# Side-chain changes in a minibinder against an Oxalobacteraceae histidine kinase

The starting design was a helical minibinder of 65 residues, modelled with its first helix lying against a signal transduction histidine kinase from Oxalobacteraceae. The target sequence may represent a single domain of that protein.

Target: MRAWIIIAVLTSCVAHAAPAEKDAVALAEKGAQFVRAHGKAEMIARINSKDPEFNQGALYLAMRDMQGITIAHPTTALIGKNLLDVPDADGKLFRQEMVALANGVGHGWVDYKFRNPETGRVEAKRTYVLRVGDVALEAGIYKH

Starting design: SAEIEKELKDFIEILKQNFGEEPIEKLVAEGRRKIREKFGNKLTKSEFDEELIEYLQAHARRVAK

A model of the two together, with the target as the first chain:
Amino acid sequence: MRAWIIIAVLTSCVAHAAPAEKDAVALAEKGAQFVRAHGKAEMIARINSKDPEFNQGALYLAMRDMQGITIAHPTTALIGKNLLDVPDADGKLFRQEMVALANGVGHGWVDYKFRNPETGRVEAKRTYVLRVGDVALEAGIYKH
Amino acid sequence: SAEIEKELKDFIEILKQNFGEEPIEKLVAEGRRKIREKFGNKLTKSEFDEELIEYLQAHARRVAK
Repeated sequence: MRAWIIIAVLTSCVAHAAPAEKDAVALAEKGAQFVRAHGKAEMIARINSKDPEFNQGALYLAMRDMQGITIAHPTTALIGKNLLDVPDADGKLFRQEMVALANGVGHGWVDYKFRNPETGRVEAKRTYVLRVGDVALEAGIYKH
Repeated sequence: SAEIEKELKDFIEILKQNFGEEPIEKLVAEGRRKIREKFGNKLTKSEFDEELIEYLQAHARRVAK
């Protein structure tokens, strides 16, 4: 039993290029193309079901409306919630920055603290925000 | 009460996402203890869960420190 666990860990290490900013941008742009082709309702369904096309461990899509409501997220508890006044671990109201970017220039980066689903720990995160139509897509990477 | 229980569960999970699992587990345990100290066994489950939601709302920012 322990030998199989060791083999699985070694396999993970071999395949391990950590996501970078370019990967977050690429995922958000892929999501925006998907929304244009298939509509936001289908994108919401894919995000909420953790479809592997848009959910790759620590790199995943979320969606926010232009008023700041979380309308799609792999963590079910966040869906439908207005979390604009809930800070990160450093006291930062990062979702307000996300909404401002979406309503302003339509894209940009937000830095904050958030739980990494791969480690279960709160880590530094850098999220690319990209408006498409009347929603914003969000894809983030965890920093060292 | 099923709705209140779900609301509490969701709020605890939201707090864990933002502040981490261990700090929030400790805050929840603290909140449960303080509610029992204040009210003894006089509360229904729903009333207890509502008090706990209020406690977490009031004290979650302290965990950020």

Along that helix, binder Asp10 and Glu13 formed salt bridges with target Lys81 and Arg115, respectively, while binder Ile14 rested on a largely nonpolar patch. Binder Gln17 and Asn18 made hydrogen bonds to the target backbone, and binder Phe19 and Ala64 touched target Ala89.

All structures were computed, and the effect of each change was deduced from how a prediction model rated the interface, with nothing measured. Each variant was built from and compared with the best design so far, called the parent.

## E13R

Binder Glu13 lay against target Ala77 and paired with target Arg115. With arginine in its place, the modelled interaction became much weaker, and the binder could not be placed reliably. The charge reversal probably turned attraction to Arg115 into repulsion.

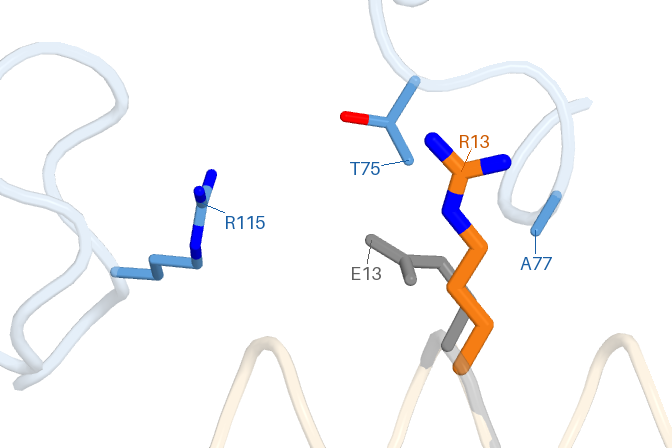
E13R is shown with target Thr75, Ala77 and Arg115, with the old side chain in gray, the new one in orange and target residues in blue. Here and below, any dashes link polar atoms that lie close in one sampled model; the description keeps to bonds found in a majority of the models.

## D10V

Binder Asp10 touched target Ala77 and Lys81, forming a salt bridge with the lysine. Valine weakened the modelled interaction sharply and left the binding position uncertain. It has no charge to offer Lys81, and its branching near the backbone also suits helices poorly.

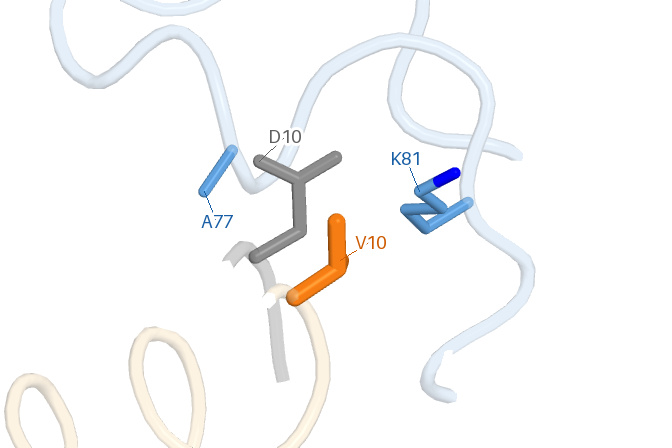
D10V is shown with target Ala77 and Lys81.

## D10L

Leucine next replaced the same aspartate beside target Ala77 and Lys81. The modelled interaction was again far weaker, with no dependable placement. Since leucine is comfortable in helices, the lost carboxylate seemed a better explanation than helix preference.

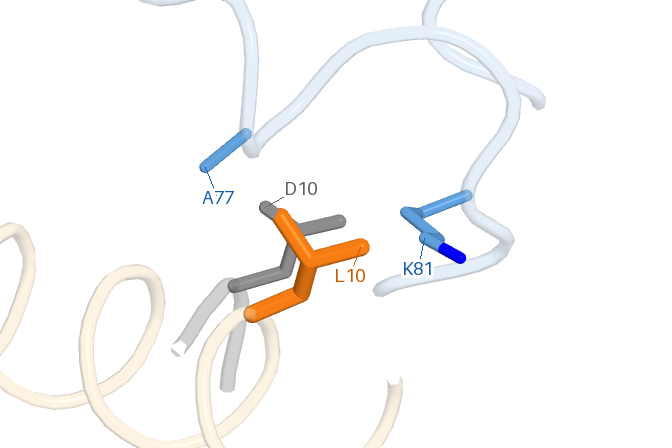
D10L appears beside target Ala77 and Lys81.

## Q17Y

Binder Gln17 contacted target Thr75, Phe114 and Arg115, and its backbone hydrogen-bonded to that of Arg115. Tyrosine made the modelled interaction weaker, and no trustworthy arrangement emerged. A rigid ring may have been hard to accommodate where the two backbones approached so closely.

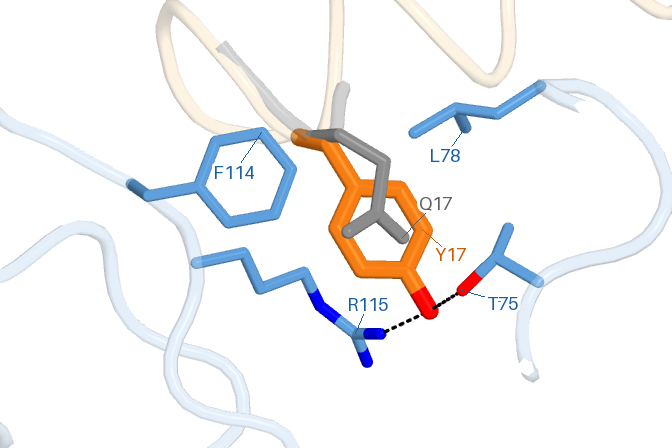
Q17Y is drawn with target Thr75, Leu78, Phe114 and Arg115.

## D10M

Methionine took the place of binder Asp10, the partner of target Lys81. A large loss in the modelled interaction followed, and the complex was poorly defined. Even a flexible nonpolar chain apparently could not compensate for the salt bridge.

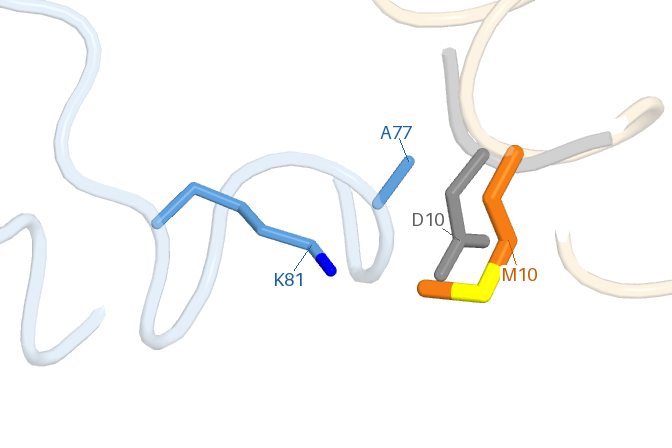
D10M is shown near target Ala77 and Lys81.

## Q17F

Binder Gln17, lying against target Thr75, Phe114 and Arg115, became phenylalanine. The modelled interaction weakened greatly, leaving no reliable view of the new contacts. As with tyrosine, ring bulk was a plausible cause. Tyrosine's hydroxyl may have softened its loss by retaining some polarity.

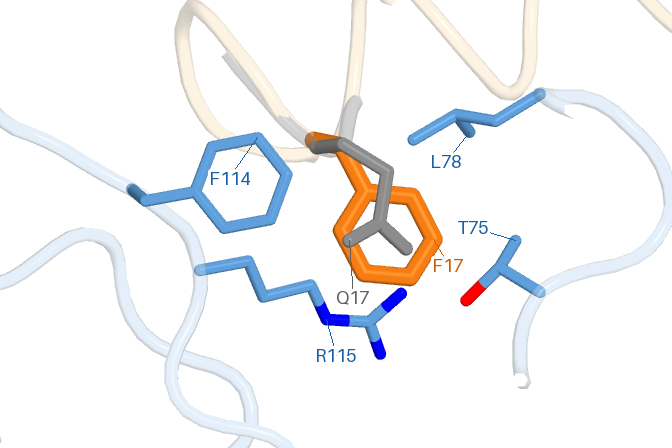
Q17F appears with target Thr75, Leu78, Phe114 and Arg115.

## K16R

Binder Lys16 only grazed target Arg115 and Val122. Changing it to arginine strengthened the modelled interaction, and this variant became the parent.

Arg16 kept the positive charge and brushed the same residues just as lightly, so its contacts did not explain the gain. In the new parent, binder Glu13 no longer formed its salt bridge with target Arg115.

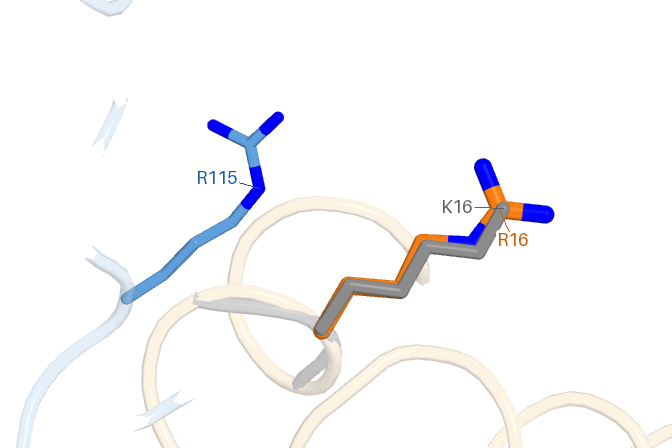
K16R is shown with target Arg115.

## E13Q

Binder Glu13, now resting only on target Ala77, was changed to glutamine, which has a similar shape but no charge. The modelled interaction grew weaker. Gln13 still touched Ala77, suggesting that the negative charge mattered near target Arg115 even without a direct salt bridge.

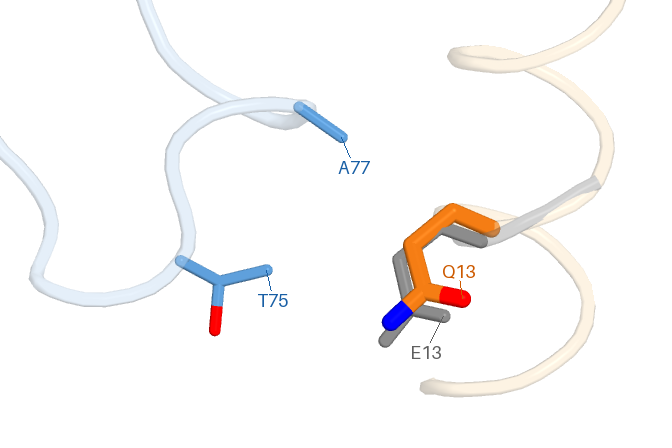
E13Q is drawn beside target Thr75 and Ala77.

## Q17F with Arg16 present

In this parent, binder Gln17 contacted target Phe114 and Arg115 and retained its backbone hydrogen bond. Phenylalanine once more left the modelled interaction much weaker and the placement unresolved. The neighboring arginine had apparently done nothing to make room for a ring.

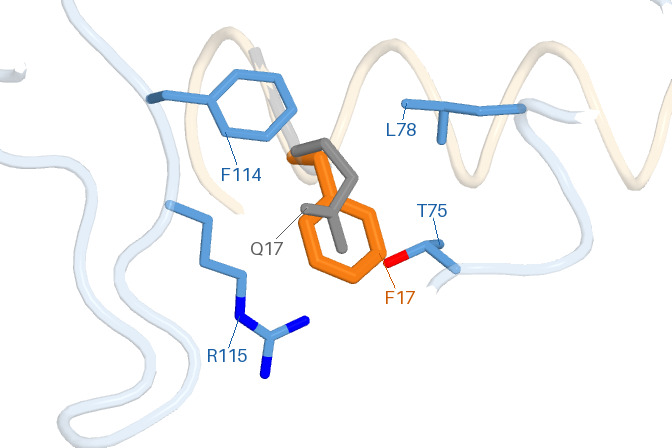
Q17F is shown with target Thr75, Leu78, Phe114 and Arg115.

## D10K

Binder Asp10, still against target Ala77 and paired with Lys81, became lysine. The modelled interaction fell off steeply, and no credible complex was obtained. This change removed the salt bridge and probably set two positive charges against each other.

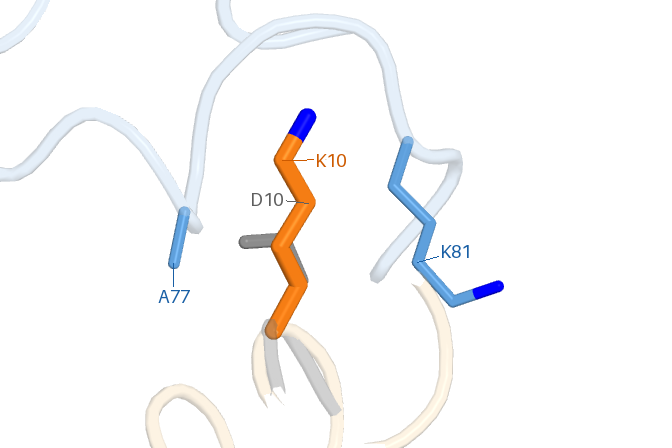
D10K appears with target Ala77 and Lys81.

## D10I

Isoleucine was substituted for the aspartate that paired with target Lys81. The result was a far weaker modelled interaction and an uncertain binding position. Like every other replacement here, it lacked a negative charge, the likeliest shared cause.

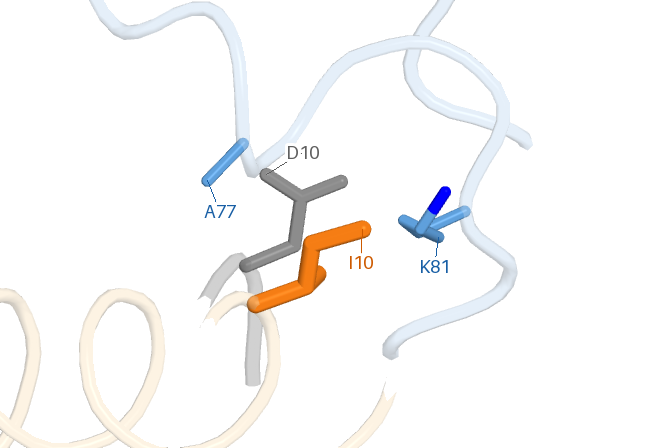
D10I is drawn near target Ala77 and Lys81.

## K65E

The binder's terminal residue, Lys65, shared a backbone hydrogen bond with target Ala89. With glutamate there, the modelled interaction was essentially unchanged, and the parent was retained. Glu65 made no persistent target contact, so that bond at the chain end probably contributed little.

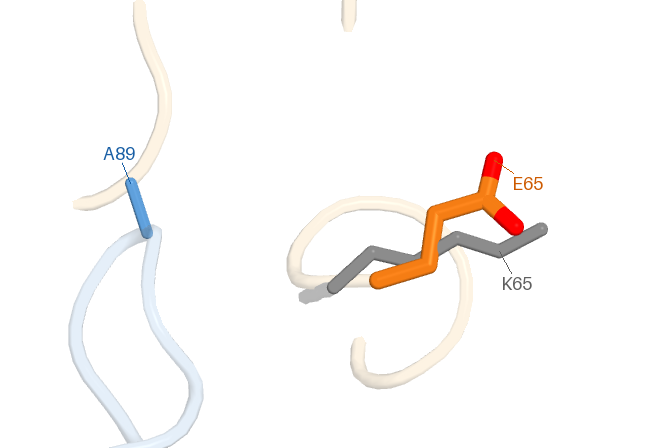
K65E is shown with target Ala89.

## N18L

Binder Asn18 hydrogen-bonded to the backbone of target Pro87, made a backbone-to-backbone bond with Ala89 and touched Phe114. Leucine left the modelled interaction about as strong as before and was not carried forward.

Leu18 lost both hydrogen bonds but nestled against target Phe94 and Phe114. Nonpolar packing by a side chain of similar size apparently made up for the polar contacts.

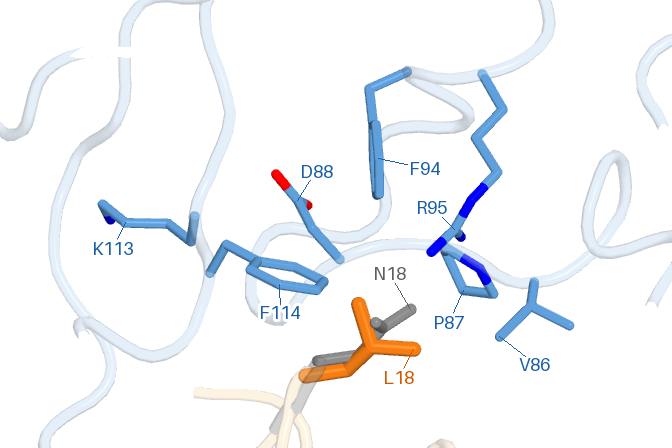
N18L appears among target Val86, Pro87, Asp88, Phe94, Arg95, Lys113 and Phe114.

## E25D

Binder Glu25, in the second helix, had no lasting contact with the target. Shortening it to aspartate weakened the modelled interaction.

Asp25 made no steady contact either, but the interface shifted. Binder Glu13 reached target Thr75 and regained its salt bridge with Arg115, which binder Glu21 also touched. Meanwhile, binder Ile14 lost target Ala77 and Leu78, and binder Phe19 lost target Pro87. Aspartate is a poorer helix former and may have disturbed the fold, with the lost packing outweighing the new contacts.

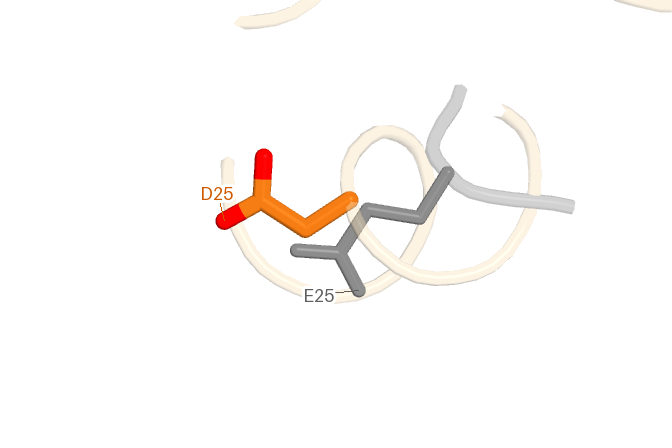
E25D is shown with no target residue close enough to draw.

## I14L

Binder Ile14 sat against target Ala77, Leu78, Lys81 and Leu83. Its isomer leucine made the modelled interaction much weaker, and the binder's position became unreliable. The two are similarly hydrophobic but branch at different carbons, so this patch probably depended on a close match in shape.

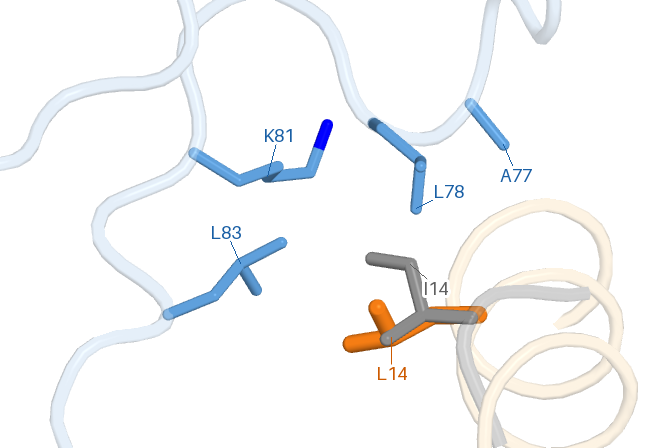
I14L is drawn with target Ala77, Leu78, Lys81 and Leu83.

## N18F

Phenylalanine replaced binder Asn18, which bonded to the target backbone at Pro87 and Ala89 and touched Phe114. The modelled interaction weakened drastically, with no convincing placement. Because leucine had been tolerated without those bonds, the ring's size or shape was the likelier problem.

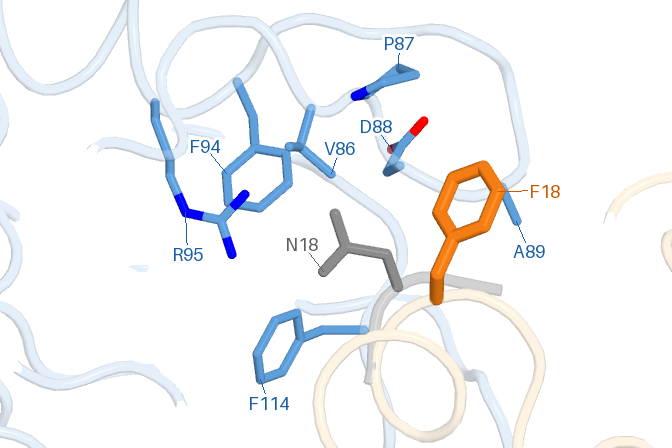
N18F is shown among target Val86, Pro87, Asp88, Ala89, Phe94, Arg95 and Phe114.

## E13K

Binder Glu13, resting on target Ala77, became lysine. This gave a much weaker modelled interaction and an ill-defined complex. Neutral glutamine had cost less than either lysine or arginine, a pattern consistent with a preference for negative charge near target Arg115.

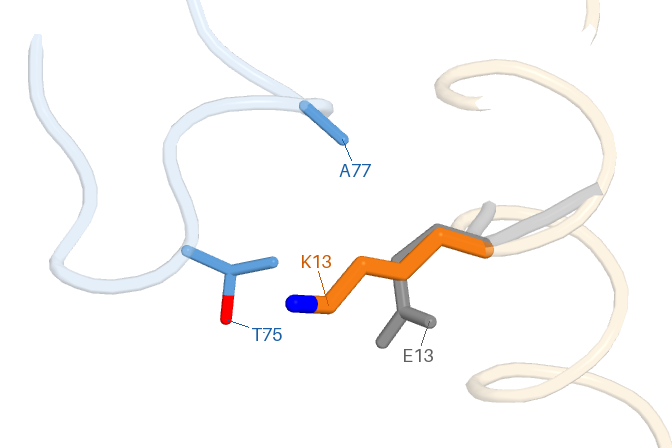
E13K appears beside target Thr75 and Ala77.

## K9Q

Binder Lys9, in the first helix, made no sustained target contact. With glutamine there, the modelled interaction got stronger, and the change joined K16R in the parent.

Gln9 also stayed clear of the target, so direct contacts offered no explanation. Removing a positive charge next to binder Asp10 may have eased the approach to target Lys81.

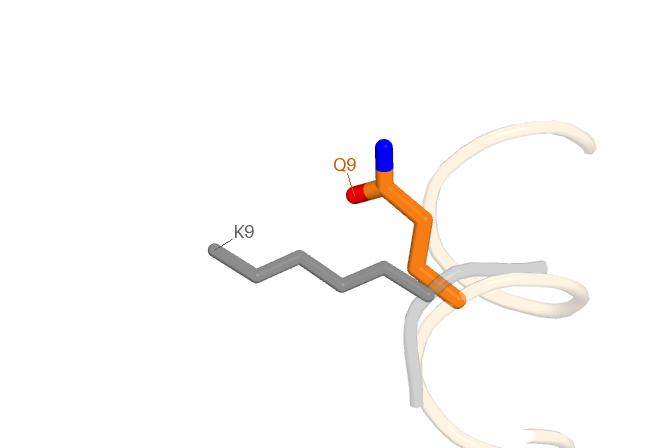
K9Q is shown with no target residue near enough to include.

## H59F

Binder His59, in the third helix, had no regular contact with the target. Phenylalanine made the modelled interaction much stronger, and this variant became the parent.

Phe59 itself made no steady target contact, but binder Val63 now touched target Pro87, and binder Ala64 met target Pro87 and Leu93. The more hydrophobic ring may have improved packing within the binder, positioning its C-terminal end against this target loop.

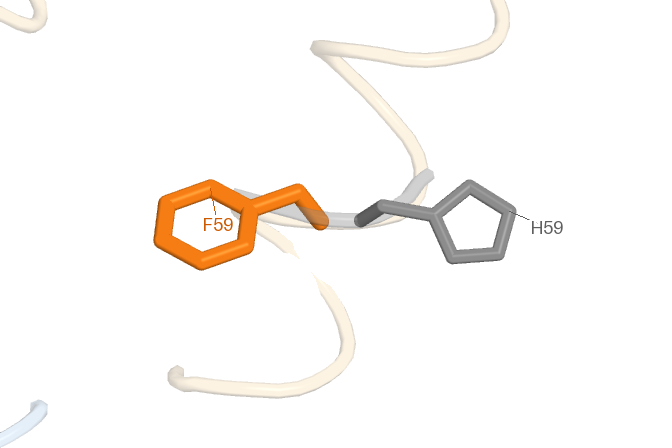
H59F is shown with no target residue within drawing range.

## The resulting design

The best design overall carried K9Q+K16R+H59F. Its modelled interaction was far stronger than that of the starting design, and its interface was predicted with confidence.

Final design: SAEIEKELQDFIEILRQNFGEEPIEKLVAEGRRKIREKFGNKLTKSEFDEELIEYLQAFARRVAK

The first helix kept its main contacts at positions 10, 14, 17 and 18. Along the target loop, binder Phe11 touched Val86, binder Phe19 lay over Pro87, Asp88 and Ala89, and binder Lys65 hydrogen-bonded to the backbone of Asp90 and Gly91. Binder Lys6 sat near target Lys81, a potentially unfavorable pairing that went untested.

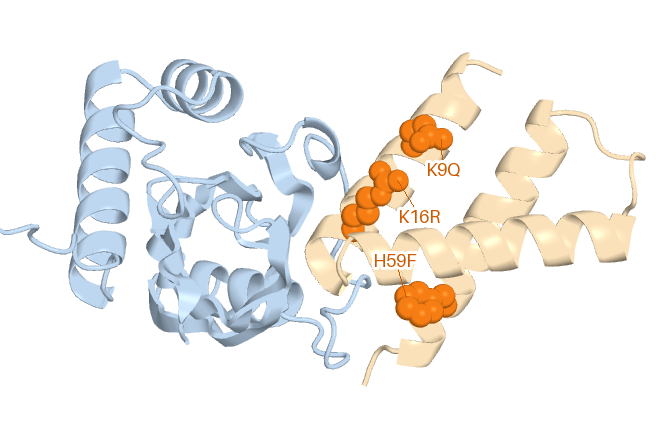
The whole final complex is shown with the target in pale blue, the binder in pale orange and side chains that differ from the start as orange spheres.

## What this target wants from a binder

The predictions favored an interface carried by binder positions 10, 13, 14, 17 and 18. They preferred aspartate at 10, paired with target Lys81, and glutamate at 13, near target Arg115. Isoleucine suited position 14, against target Ala77, Leu78 and Leu83. Glutamine was preferred at 17, where the backbone met that of target Arg115. Position 18 accepted a medium-sized side chain, either asparagine for hydrogen bonding or leucine for packing on target Phe94 and Phe114.

Outside that core, the predictions favored glutamine at 9, arginine at 16 and phenylalanine at 59, the last accompanied by added packing of the binder's tail on target Pro87 and Leu93. They argued against removing or reversing the negative charge at 10 or 13, placing aromatic rings at 17 or 18, and introducing leucine at 14 or aspartate at 25.